A binder to this site on the response regulator Rcp1 from Cytophagales has to cover exposed hydrophobic side chains while accommodating the polar and charged groups among them, across helices, loops and a strand. The binder here is a nanobody (VHH), and both chains are numbered sequentially, without an antibody numbering scheme. Every structure and binding effect described is computed rather than measured.

Target sequence: MKQIIYLVDDDEDDCYLAQRALHPEANCDFSVFSDGHALINYLVTHPAAPLPTLVLLDLNMPLLNGFETLRMLKANPEWATIPVVILTTSDHPDDRTRSYALGADAFLTKPADYRSLNEVLASVSNCWRSVLEQSHNV

Starting nanobody: QWQLVESGGGLVQAGGSLRLSCTASGFTVSNYAVGWYRQTAGNEREWVAFIYPNDLILYADSVKGRFTISRDNAKNTVYLQMNSLKPEDTAVYYCAALLDRYGNYSWGQGTPVTVSS

Modelled complex:
Amino acid sequence: MKQIIYLVDDDEDDCYLAQRALHPEANCDFSVFSDGHALINYLVTHPAAPLPTLVLLDLNMPLLNGFETLRMLKANPEWATIPVVILTTSDHPDDRTRSYALGADAFLTKPADYRSLNEVLASVSNCWRSVLEQSHNV
Amino acid sequence: QWQLVESGGGLVQAGGSLRLSCTASGFTVSNYAVGWYRQTAGNEREWVAFIYPNDLILYADSVKGRFTISRDNAKNTVYLQMNSLKPEDTAVYYCAALLDRYGNYSWGQGTPVTVSS
Repeated sequence: MKQIIYLVDDDEDDCYLAQRALHPEANCDFSVFSDGHALINYLVTHPAAPLPTLVLLDLNMPLLNGFETLRMLKANPEWATIPVVILTTSDHPDDRTRSYALGADAFLTKPADYRSLNEVLASVSNCWRSVLEQSHNV
Repeated sequence: QWQLVESGGGLVQAGGSLRLSCTASGFTVSNYAVGWYRQTAGNEREWVAFIYPNDLILYADSVKGRFTISRDNAKNTVYLQMNSLKPEDTAVYYCAALLDRYGNYSWGQGTPVTVSS
């Protein structure tokens, strides 16, 4: 099945690394939004487009942050069924607790290095393949 | 030339009201997500209220129930009605329109609001 993945994150480097790590043969659509207003605006202006099958959401964004974005997604009946995985540099226990209370499906801390980030991404979607799996085909 | 011009700021006593206006030229406000942000000295801009093309409205928790955002398409203007003002609402208020999904915004020059105790 085709995966439609939205990454909501203001960090251009993390967005680039996630794009670079995509499996080239995967049947995936991958889109990046730099803040929560950009995501919400896209959803409201494209009502006929298929909804994402997964949202990866950073908490620490300027303007409309990840908590506010998560609250809005889960408060809207049309969007509340979208799976949301928090992917953020934060590891504060309060952030994890608040994210789950607002309806997050998972809370993942971004690792510092590319290889570890690839493994985190591979754990949440078949659009990313683990580093060990990637070396199998060479 | 795409411009956003704010007006309506000023000095008001706590508990009072102000209405801010943001008039656009060069583009149609109803086609864009447009909102109000505020900034105090030494701090980052914080969002206040935002209205989307489908008339979805969001408020920051600190202003919910006191502030109302609206849009008058005939005047190409977005309003922020601020009631029950508190000294903590003192800031420069900016109008902004979201241009794309990459977080590029068009900003007004700002209108100062001072709420005295």

## Candidate 1: position 58

The mutation p.Leu58Thr replaces a CDR2 leucine that rests against target Met72. The result is likely a better binder than the starting nanobody, and it becomes the working design. Threonine keeps that contact, while binder Tyr37 gains a hydrogen bond to the target's Leu63 backbone, and binder Trp47 and Leu56 reach target Met72 and Val44, respectively. The smaller side chain may let its neighbours settle closer.

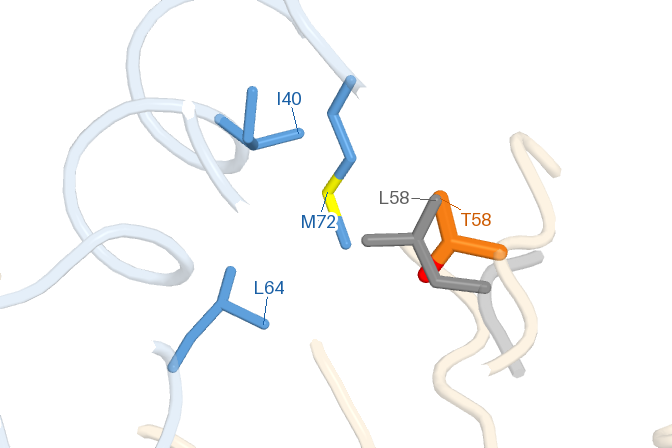
Mutation p.Leu58Thr with target Ile40, Leu64 and Met72; the old side chain is gray, the new one orange and the target's residues blue. Only one of the repeated predictions is pictured each time, with dashes for its possible hydrogen bonds; the description keeps to bonds found in a majority of the models.

## Candidate 2: positions 34 and 58

Here p.Val34Met changes a CDR1 residue with no lasting target contact, and p.Thr58Tyr replaces the threonine on target Met72. Against the working design, the pair likely wins on binding, and both are carried forward. Binder Tyr58 lies against target Met72 and hydrogen-bonds to its backbone, although binder Leu56 leaves target Val44 and a CDR3 backbone hydrogen bond to target Ser34 goes. An aromatic ring plausibly suits the polarizable methionine, but this comparison cannot separate the mutations.

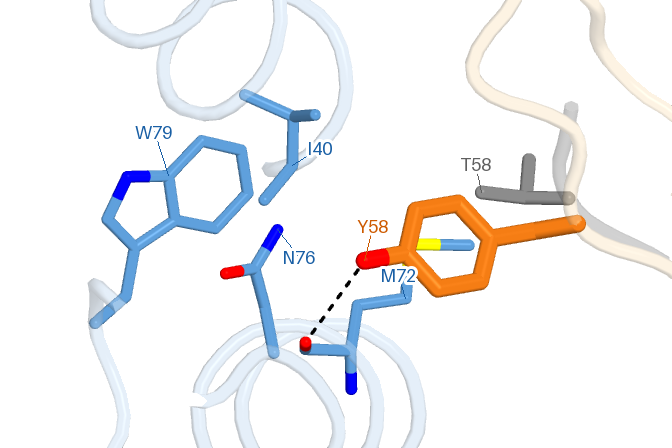
Mutation p.Thr58Tyr with target Ile40, Met72, Asn76 and Trp79.

## Candidate 3: CDR2 and CDR3

The mutations are p.Leu56Ile, p.Tyr58Phe, p.Arg101Tyr and p.Tyr102Leu. The first three old residues touch target Trp79, Met72 and Phe33, respectively, and the backbone at binder 101 and 102 hydrogen-bonds to target Ser34. The predicted effect is unfavorable for binding, and the set is dropped. Binder Ile56 only grazes the target, Phe58 lacks the hydroxyl bond, and Leu102 keeps its backbone bond. Binder Tyr101 moves to target Asn41, Tyr42, Thr45 and His46, which may not repay the lost strand contacts.

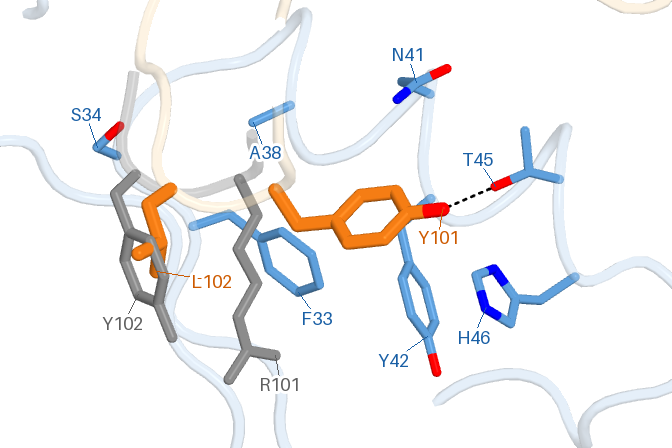
Mutations p.Arg101Tyr and p.Tyr102Leu with target Phe33, Ser34, Asn41, Tyr42, Thr45 and His46.

## Candidate 4: position 52

Binder Tyr52 hydrogen-bonds to target His37 and covers Ile40, Asn41 and Val44 on the same helix. What is modeled here is p.Tyr52Leu, and it appears to impair binding, so tyrosine stays. Leucine preserves the packing but cannot bond to the histidine. Binder Trp47 picks up such a bond, yet binder Tyr37 and Tyr58 lose theirs to the target backbone, suggesting that Tyr52 helps position the wider interface.

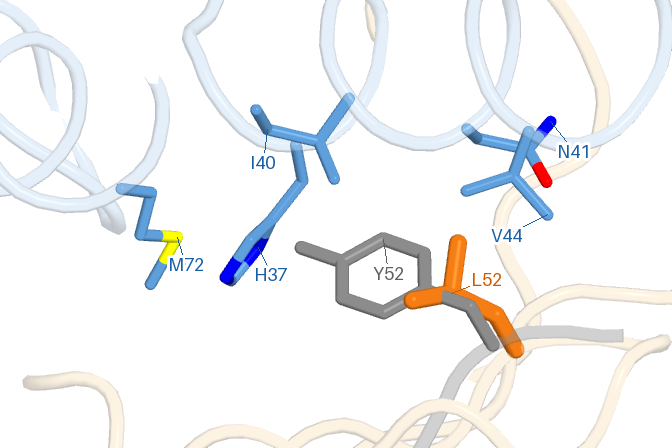
Mutation p.Tyr52Leu with target His37, Ile40, Asn41 and Val44.

## Candidate 5: CDR2 and position 103

This candidate combines p.Asn54Val, p.Leu56Tyr, p.Tyr58Ile and p.Gly103His. The old CDR2 residues meet target Val44, Trp79 and Met72, respectively, while the glycine brushes target Ser34 and Asp35. It is likely a poorer binder than the working design and is set aside. Binder Tyr56 spreads over target Ile40, Val44 and Trp79 and bonds to Asn76, while binder His103 reaches target Ser34 and Pro62. Losing the ring at 58 and binder Tyr37's bond to target Leu63 may outweigh those gains.

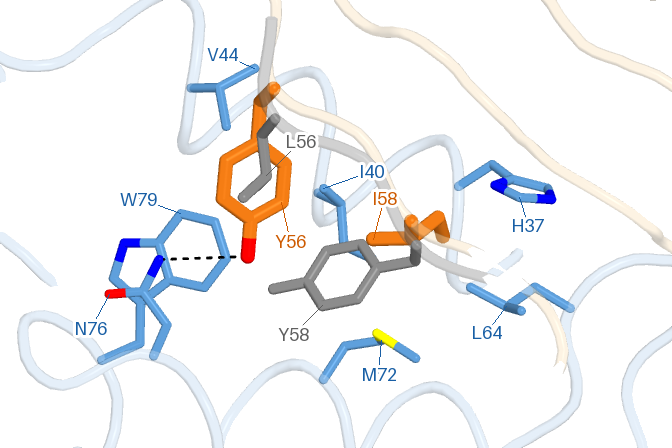
Mutations p.Leu56Tyr and p.Tyr58Ile with target Ile40, Val44, Leu64, Met72, Asn76 and Trp79.

## Candidate 6: residues facing the helix

The mutations p.Phe50Tyr, p.Tyr52Arg, p.Pro53Gly and p.Leu98Phe replace residues that together cover the target helix from His37 to Thr45. Against the working design, they likely lose heavily on binding and are discarded. No reliable bound arrangement emerges, so contacts cannot explain the loss.

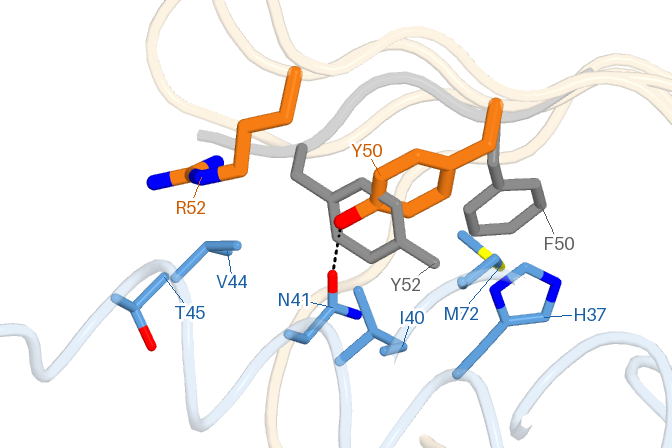
Mutations p.Tyr52Arg and p.Phe50Tyr with target His37, Ile40, Asn41, Val44 and Thr45.

## Candidate 7: position 31

In CDR1, p.Asn31Thr replaces a residue without stable target contacts. The predicted effect is neutral for binding, and the candidate is not adopted. Threonine also stays clear of the target, which probably explains the tie.

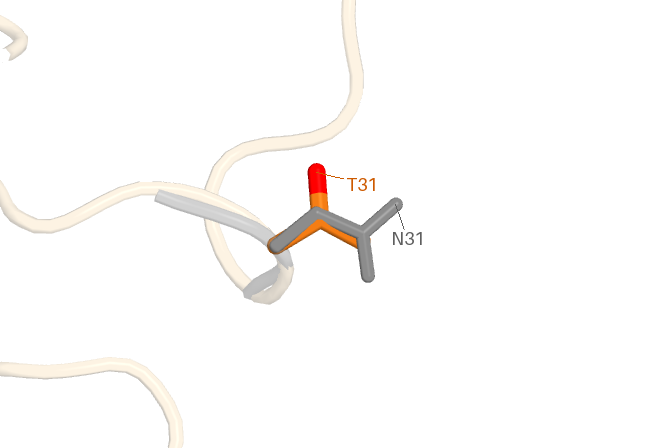
Mutation p.Asn31Thr, with no target residue close enough to draw.

## Candidate 8: tryptophan at 58

Binder Tyr58 both touches target Met72 and bonds to its backbone. The modeled mutation, p.Tyr58Trp, appears to leave binding about the same, and tyrosine stays. The indole gives up the hydrogen bond but spans target Arg71, Met72 and Ala75, so either broader packing compensates or the bond contributes little.

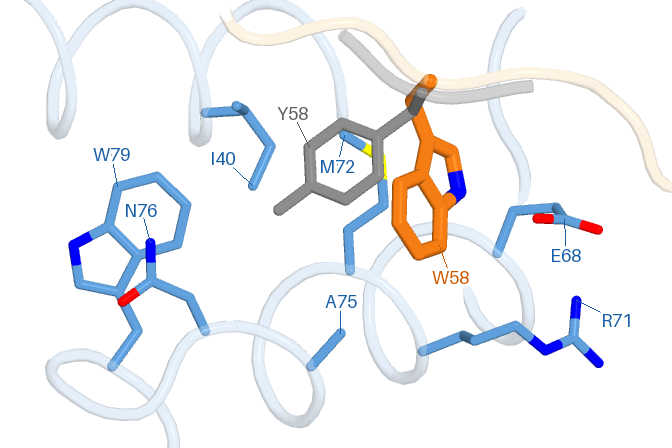
Mutation p.Tyr58Trp with target Arg71, Met72 and Ala75 and their neighbours.

## Candidate 9: charges in CDR3

Here p.Leu99Arg changes a residue with no persistent target contact, and p.Arg101Asp replaces one that touches target Phe33 and pairs with the Ser34 backbone. Binding is likely on par with the working design, which stays unchanged. Binder Arg99 finds no partner, Asp101 trades the strand contacts for target Tyr42, and binder Trp47 gains a bond to target His37. Those strand contacts seem replaceable in this setting.

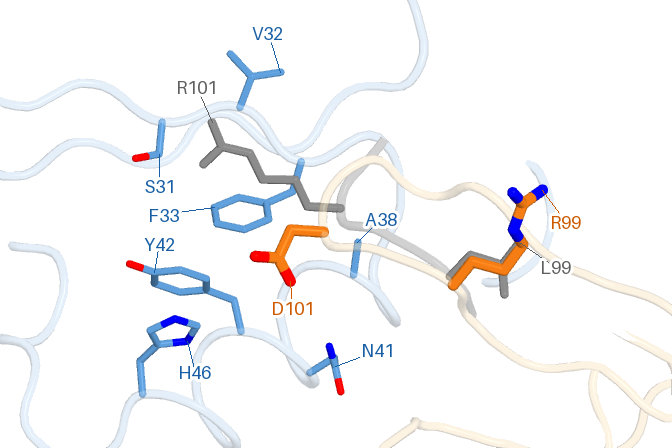
Mutations p.Arg101Asp and p.Leu99Arg with target Phe33, Ala38, Asn41 and Tyr42.

## Candidate 10: positions 52, 53, 100 and 103

The mutations are p.Tyr52Leu, p.Pro53Phe, p.Asp100Phe and p.Gly103Ser. The old tyrosine bonds to target His37 and the proline meets target Thr45, while the aspartate and glycine only skim the surface. Against the working design, the set likely loses on binding by a wide margin and is dropped. Its placement on the target is uncertain. Leucine at 52, unfavorable alone, probably contributes.

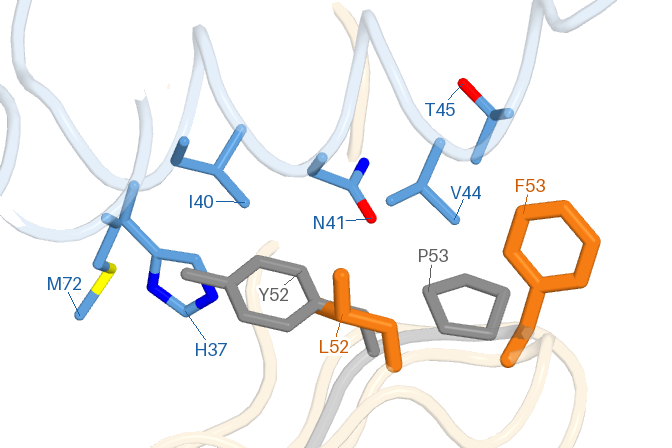
Mutations p.Tyr52Leu and p.Pro53Phe with target His37, Ile40, Asn41, Val44 and Thr45.

## Candidate 11: positions 56, 58, 101 and 102

Together, p.Leu56Tyr, p.Tyr58Leu, p.Arg101Gln and p.Tyr102Met replace residues contacting target Trp79, Met72, Phe33 and Ser34. The expected effect is unfavorable for binding, and none is kept. Binder Tyr56 again bonds to target Asn76, and the new CDR3 residues keep the strand contacts, with glutamine adding a bond to the target's Val32 backbone. However, binder Leu58 and Tyr37 lack the bonds to target Met72 and Leu63, making position 58 a suspect.

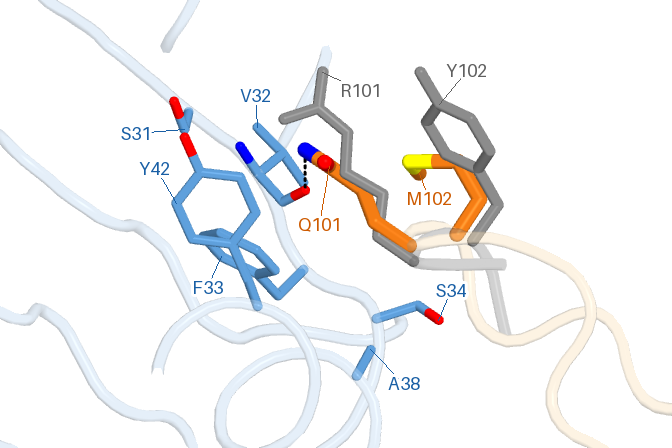
Mutations p.Arg101Gln and p.Tyr102Met with target Val32, Phe33 and Ser34.

## Candidate 12: leucine at 58

On its own, p.Tyr58Leu removes the ring and hydroxyl that engage target Met72. In the model it appears to impair binding severely, and it is rejected. Leucine still touches the methionine, but its backbone goes without the bond, and binder Tyr37 loses its bond to target Leu63. A branched aliphatic chain may seat this region less well than a ring. The milder loss in candidate 11 hints that its other mutations partly compensate.

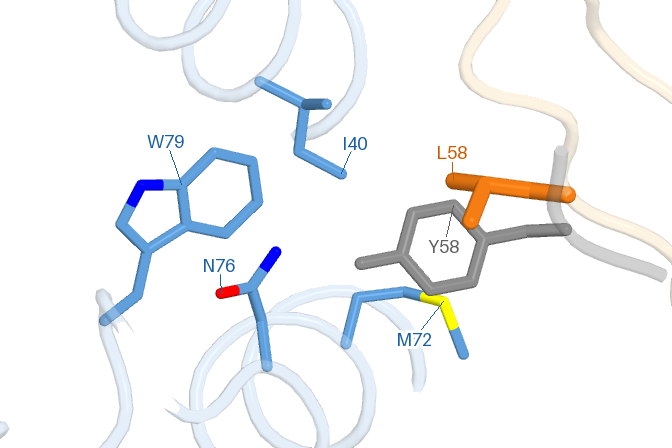
Mutation p.Tyr58Leu with target Ile40, Met72, Asn76 and Trp79.

## Candidate 13: phenylalanine at 58

The mutation p.Tyr58Phe removes only the hydroxyl that bonds to the target's Met72 backbone. This binder is likely on par with the working design, which keeps tyrosine. Phenylalanine retains the methionine packing without the bond. Together with the tryptophan and leucine results, this suggests that the ring is what matters.

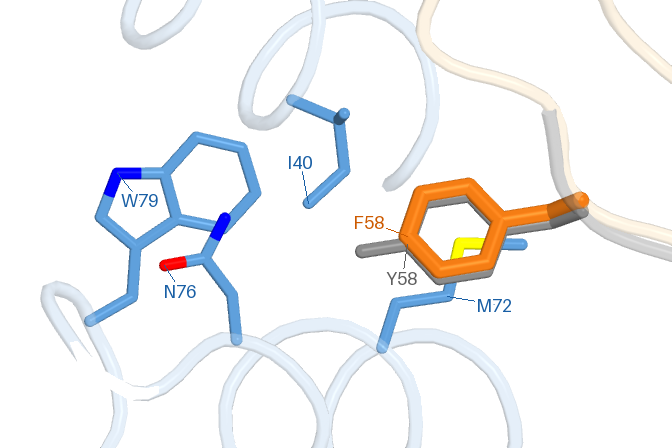
Mutation p.Tyr58Phe with target Ile40, Met72, Asn76 and Trp79.

## Candidate 14: all three CDRs

Here p.Ala33Thr, p.Tyr52His, p.Tyr58Leu and p.Gly103Gln replace an alanine on target Asn41, the tyrosines bonded to target His37 and Met72, and a glycine near target Ser34. Against the working design, the combination likely loses badly on binding and is not retained. The complex is too uncertain to assign contacts, though leucine at 58 alone produces a large predicted loss.

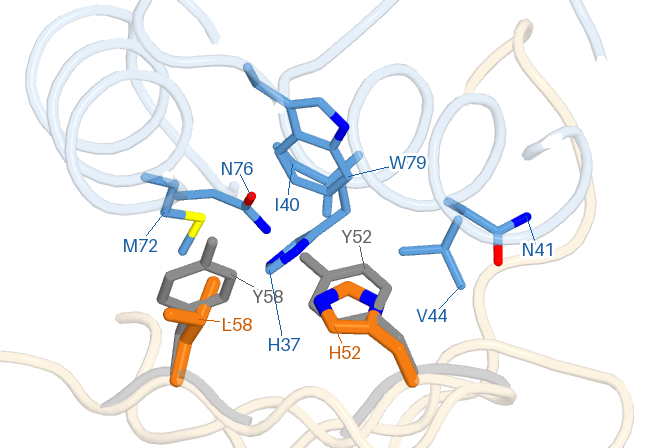
Mutations p.Tyr52His and p.Tyr58Leu laid onto the earlier design's pose, with target His37, Ile40, Val44 and Met72.

## Candidate 15: positions 54, 55, 58 and 101

The mutations are p.Asn54Gly, p.Asp55Gly, p.Tyr58Phe and p.Arg101Gln. The old aspartate has no regular target partner, and the others touch target Val44, Met72 and Phe33, respectively. The computed effect is neutral for binding, so the working design stands. Neither glycine engages the target, phenylalanine stays on the methionine, and glutamine keeps the strand contacts while bonding to the target's Val32 backbone. The contact from binder Asn54 seems dispensable, although gains and losses could cancel.

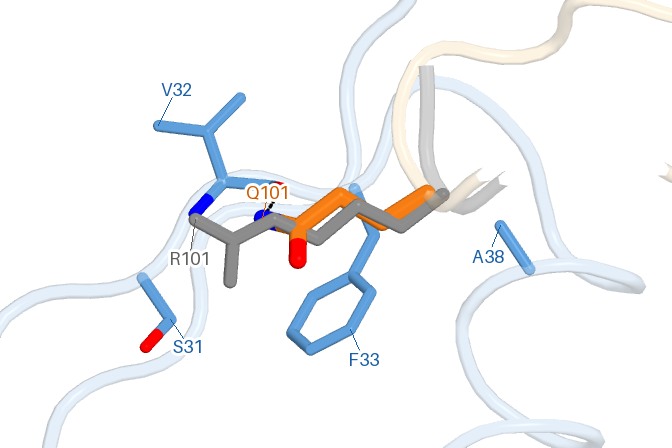
Mutation p.Arg101Gln with target Ser31, Val32, Phe33 and Ala38.

## Candidate 16: position 105

Binder Tyr105 in CDR3 hydrogen-bonds to target Asp35 and lies against both it and target Leu63. What is modeled is p.Tyr105Trp, and it appears to weaken binding, so tyrosine remains. Tryptophan keeps the bond and the leucine contact, but its packing shifts from target Asp35 to His37. The bulkier ring may fit less well, though the contacts offer no clear explanation.

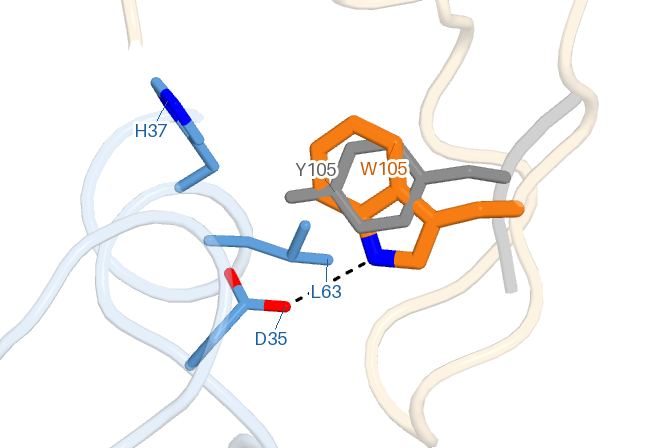
Mutation p.Tyr105Trp with target Asp35, His37 and Leu63.

## Candidate 17: positions 31, 32, 57 and 99

The mutations p.Asn31Thr, p.Tyr32Glu, p.Ile57Thr and p.Leu99Arg span all three CDRs, at residues without lasting target contacts. The result is likely a better binder than the working design, and all four are carried forward. The new residues make no lasting contacts either, so the interface does not explain the gain. Loop conformation or longer-range electrostatics might, and no single mutation can take the credit.

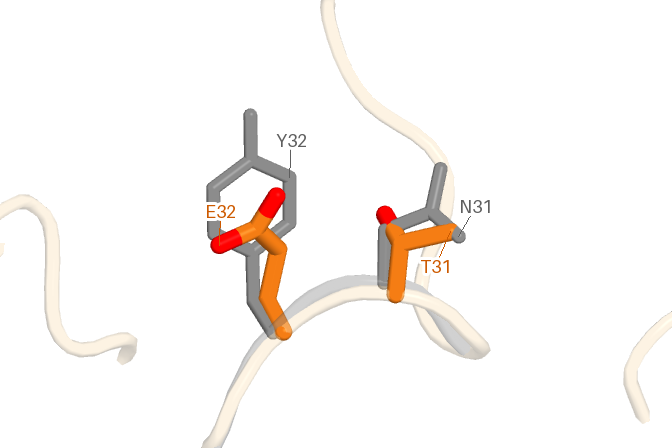
Mutations p.Asn31Thr and p.Tyr32Glu, with no target residue close enough to draw.

## The resulting design

Candidate 17 is the best overall, with a confidently modeled interface and far better predicted binding than the start. Relative to the start, it carries p.Asn31Thr, p.Tyr32Glu, p.Val34Met, p.Ile57Thr, p.Leu58Tyr and p.Leu99Arg.

Final sequence: QWQLVESGGGLVQAGGSLRLSCTASGFTVSTEAMGWYRQTAGNEREWVAFIYPNDLTYYADSVKGRFTISRDNAKNTVYLQMNSLKPEDTAVYYCAALRDRYGNYSWGQGTPVTVSS

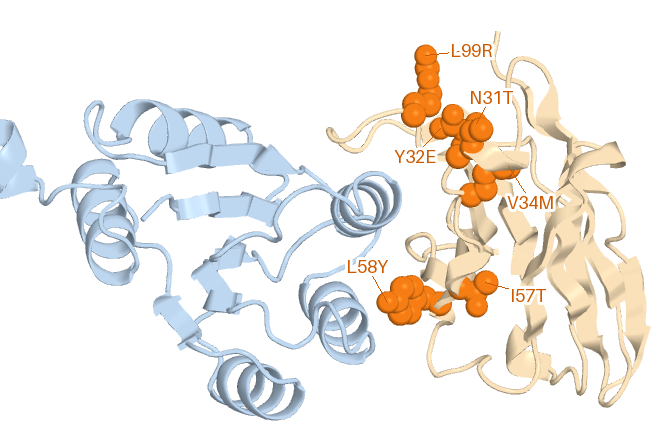
The whole final complex, with the target pale blue, the binder pale orange and side chains that differ from the start as orange spheres.

## What this target wants

The predictions favor an aromatic ring at binder position 58 against target Met72, with tyrosine, phenylalanine and tryptophan about equal. They prefer tyrosine to leucine at binder 52, where it covers the helix and bonds to target His37, and tyrosine to tryptophan at binder 105, beside target Asp35 and Leu63.

Binder Phe50 and Leu98 also contact target His37. In the binder's framework, Tyr37, Trp47 and Trp107 cover the target's Leu63–Leu64 patch, and binder Asp61 forms a salt bridge with target Arg71. None of these is tested individually. Binder positions 54, 55 and 101 tolerate some substitutions in combination, and mutations outside the contact surface can improve predicted binding.

The predictions argue against leucine at 52 or 58, and against changing several helix-facing residues at once, though every such set here also removes binder Tyr52. Extra contacts alone are a poor guide, whereas losing the bond between binder Tyr37 and the target's Leu63 backbone consistently accompanies weaker predicted binding.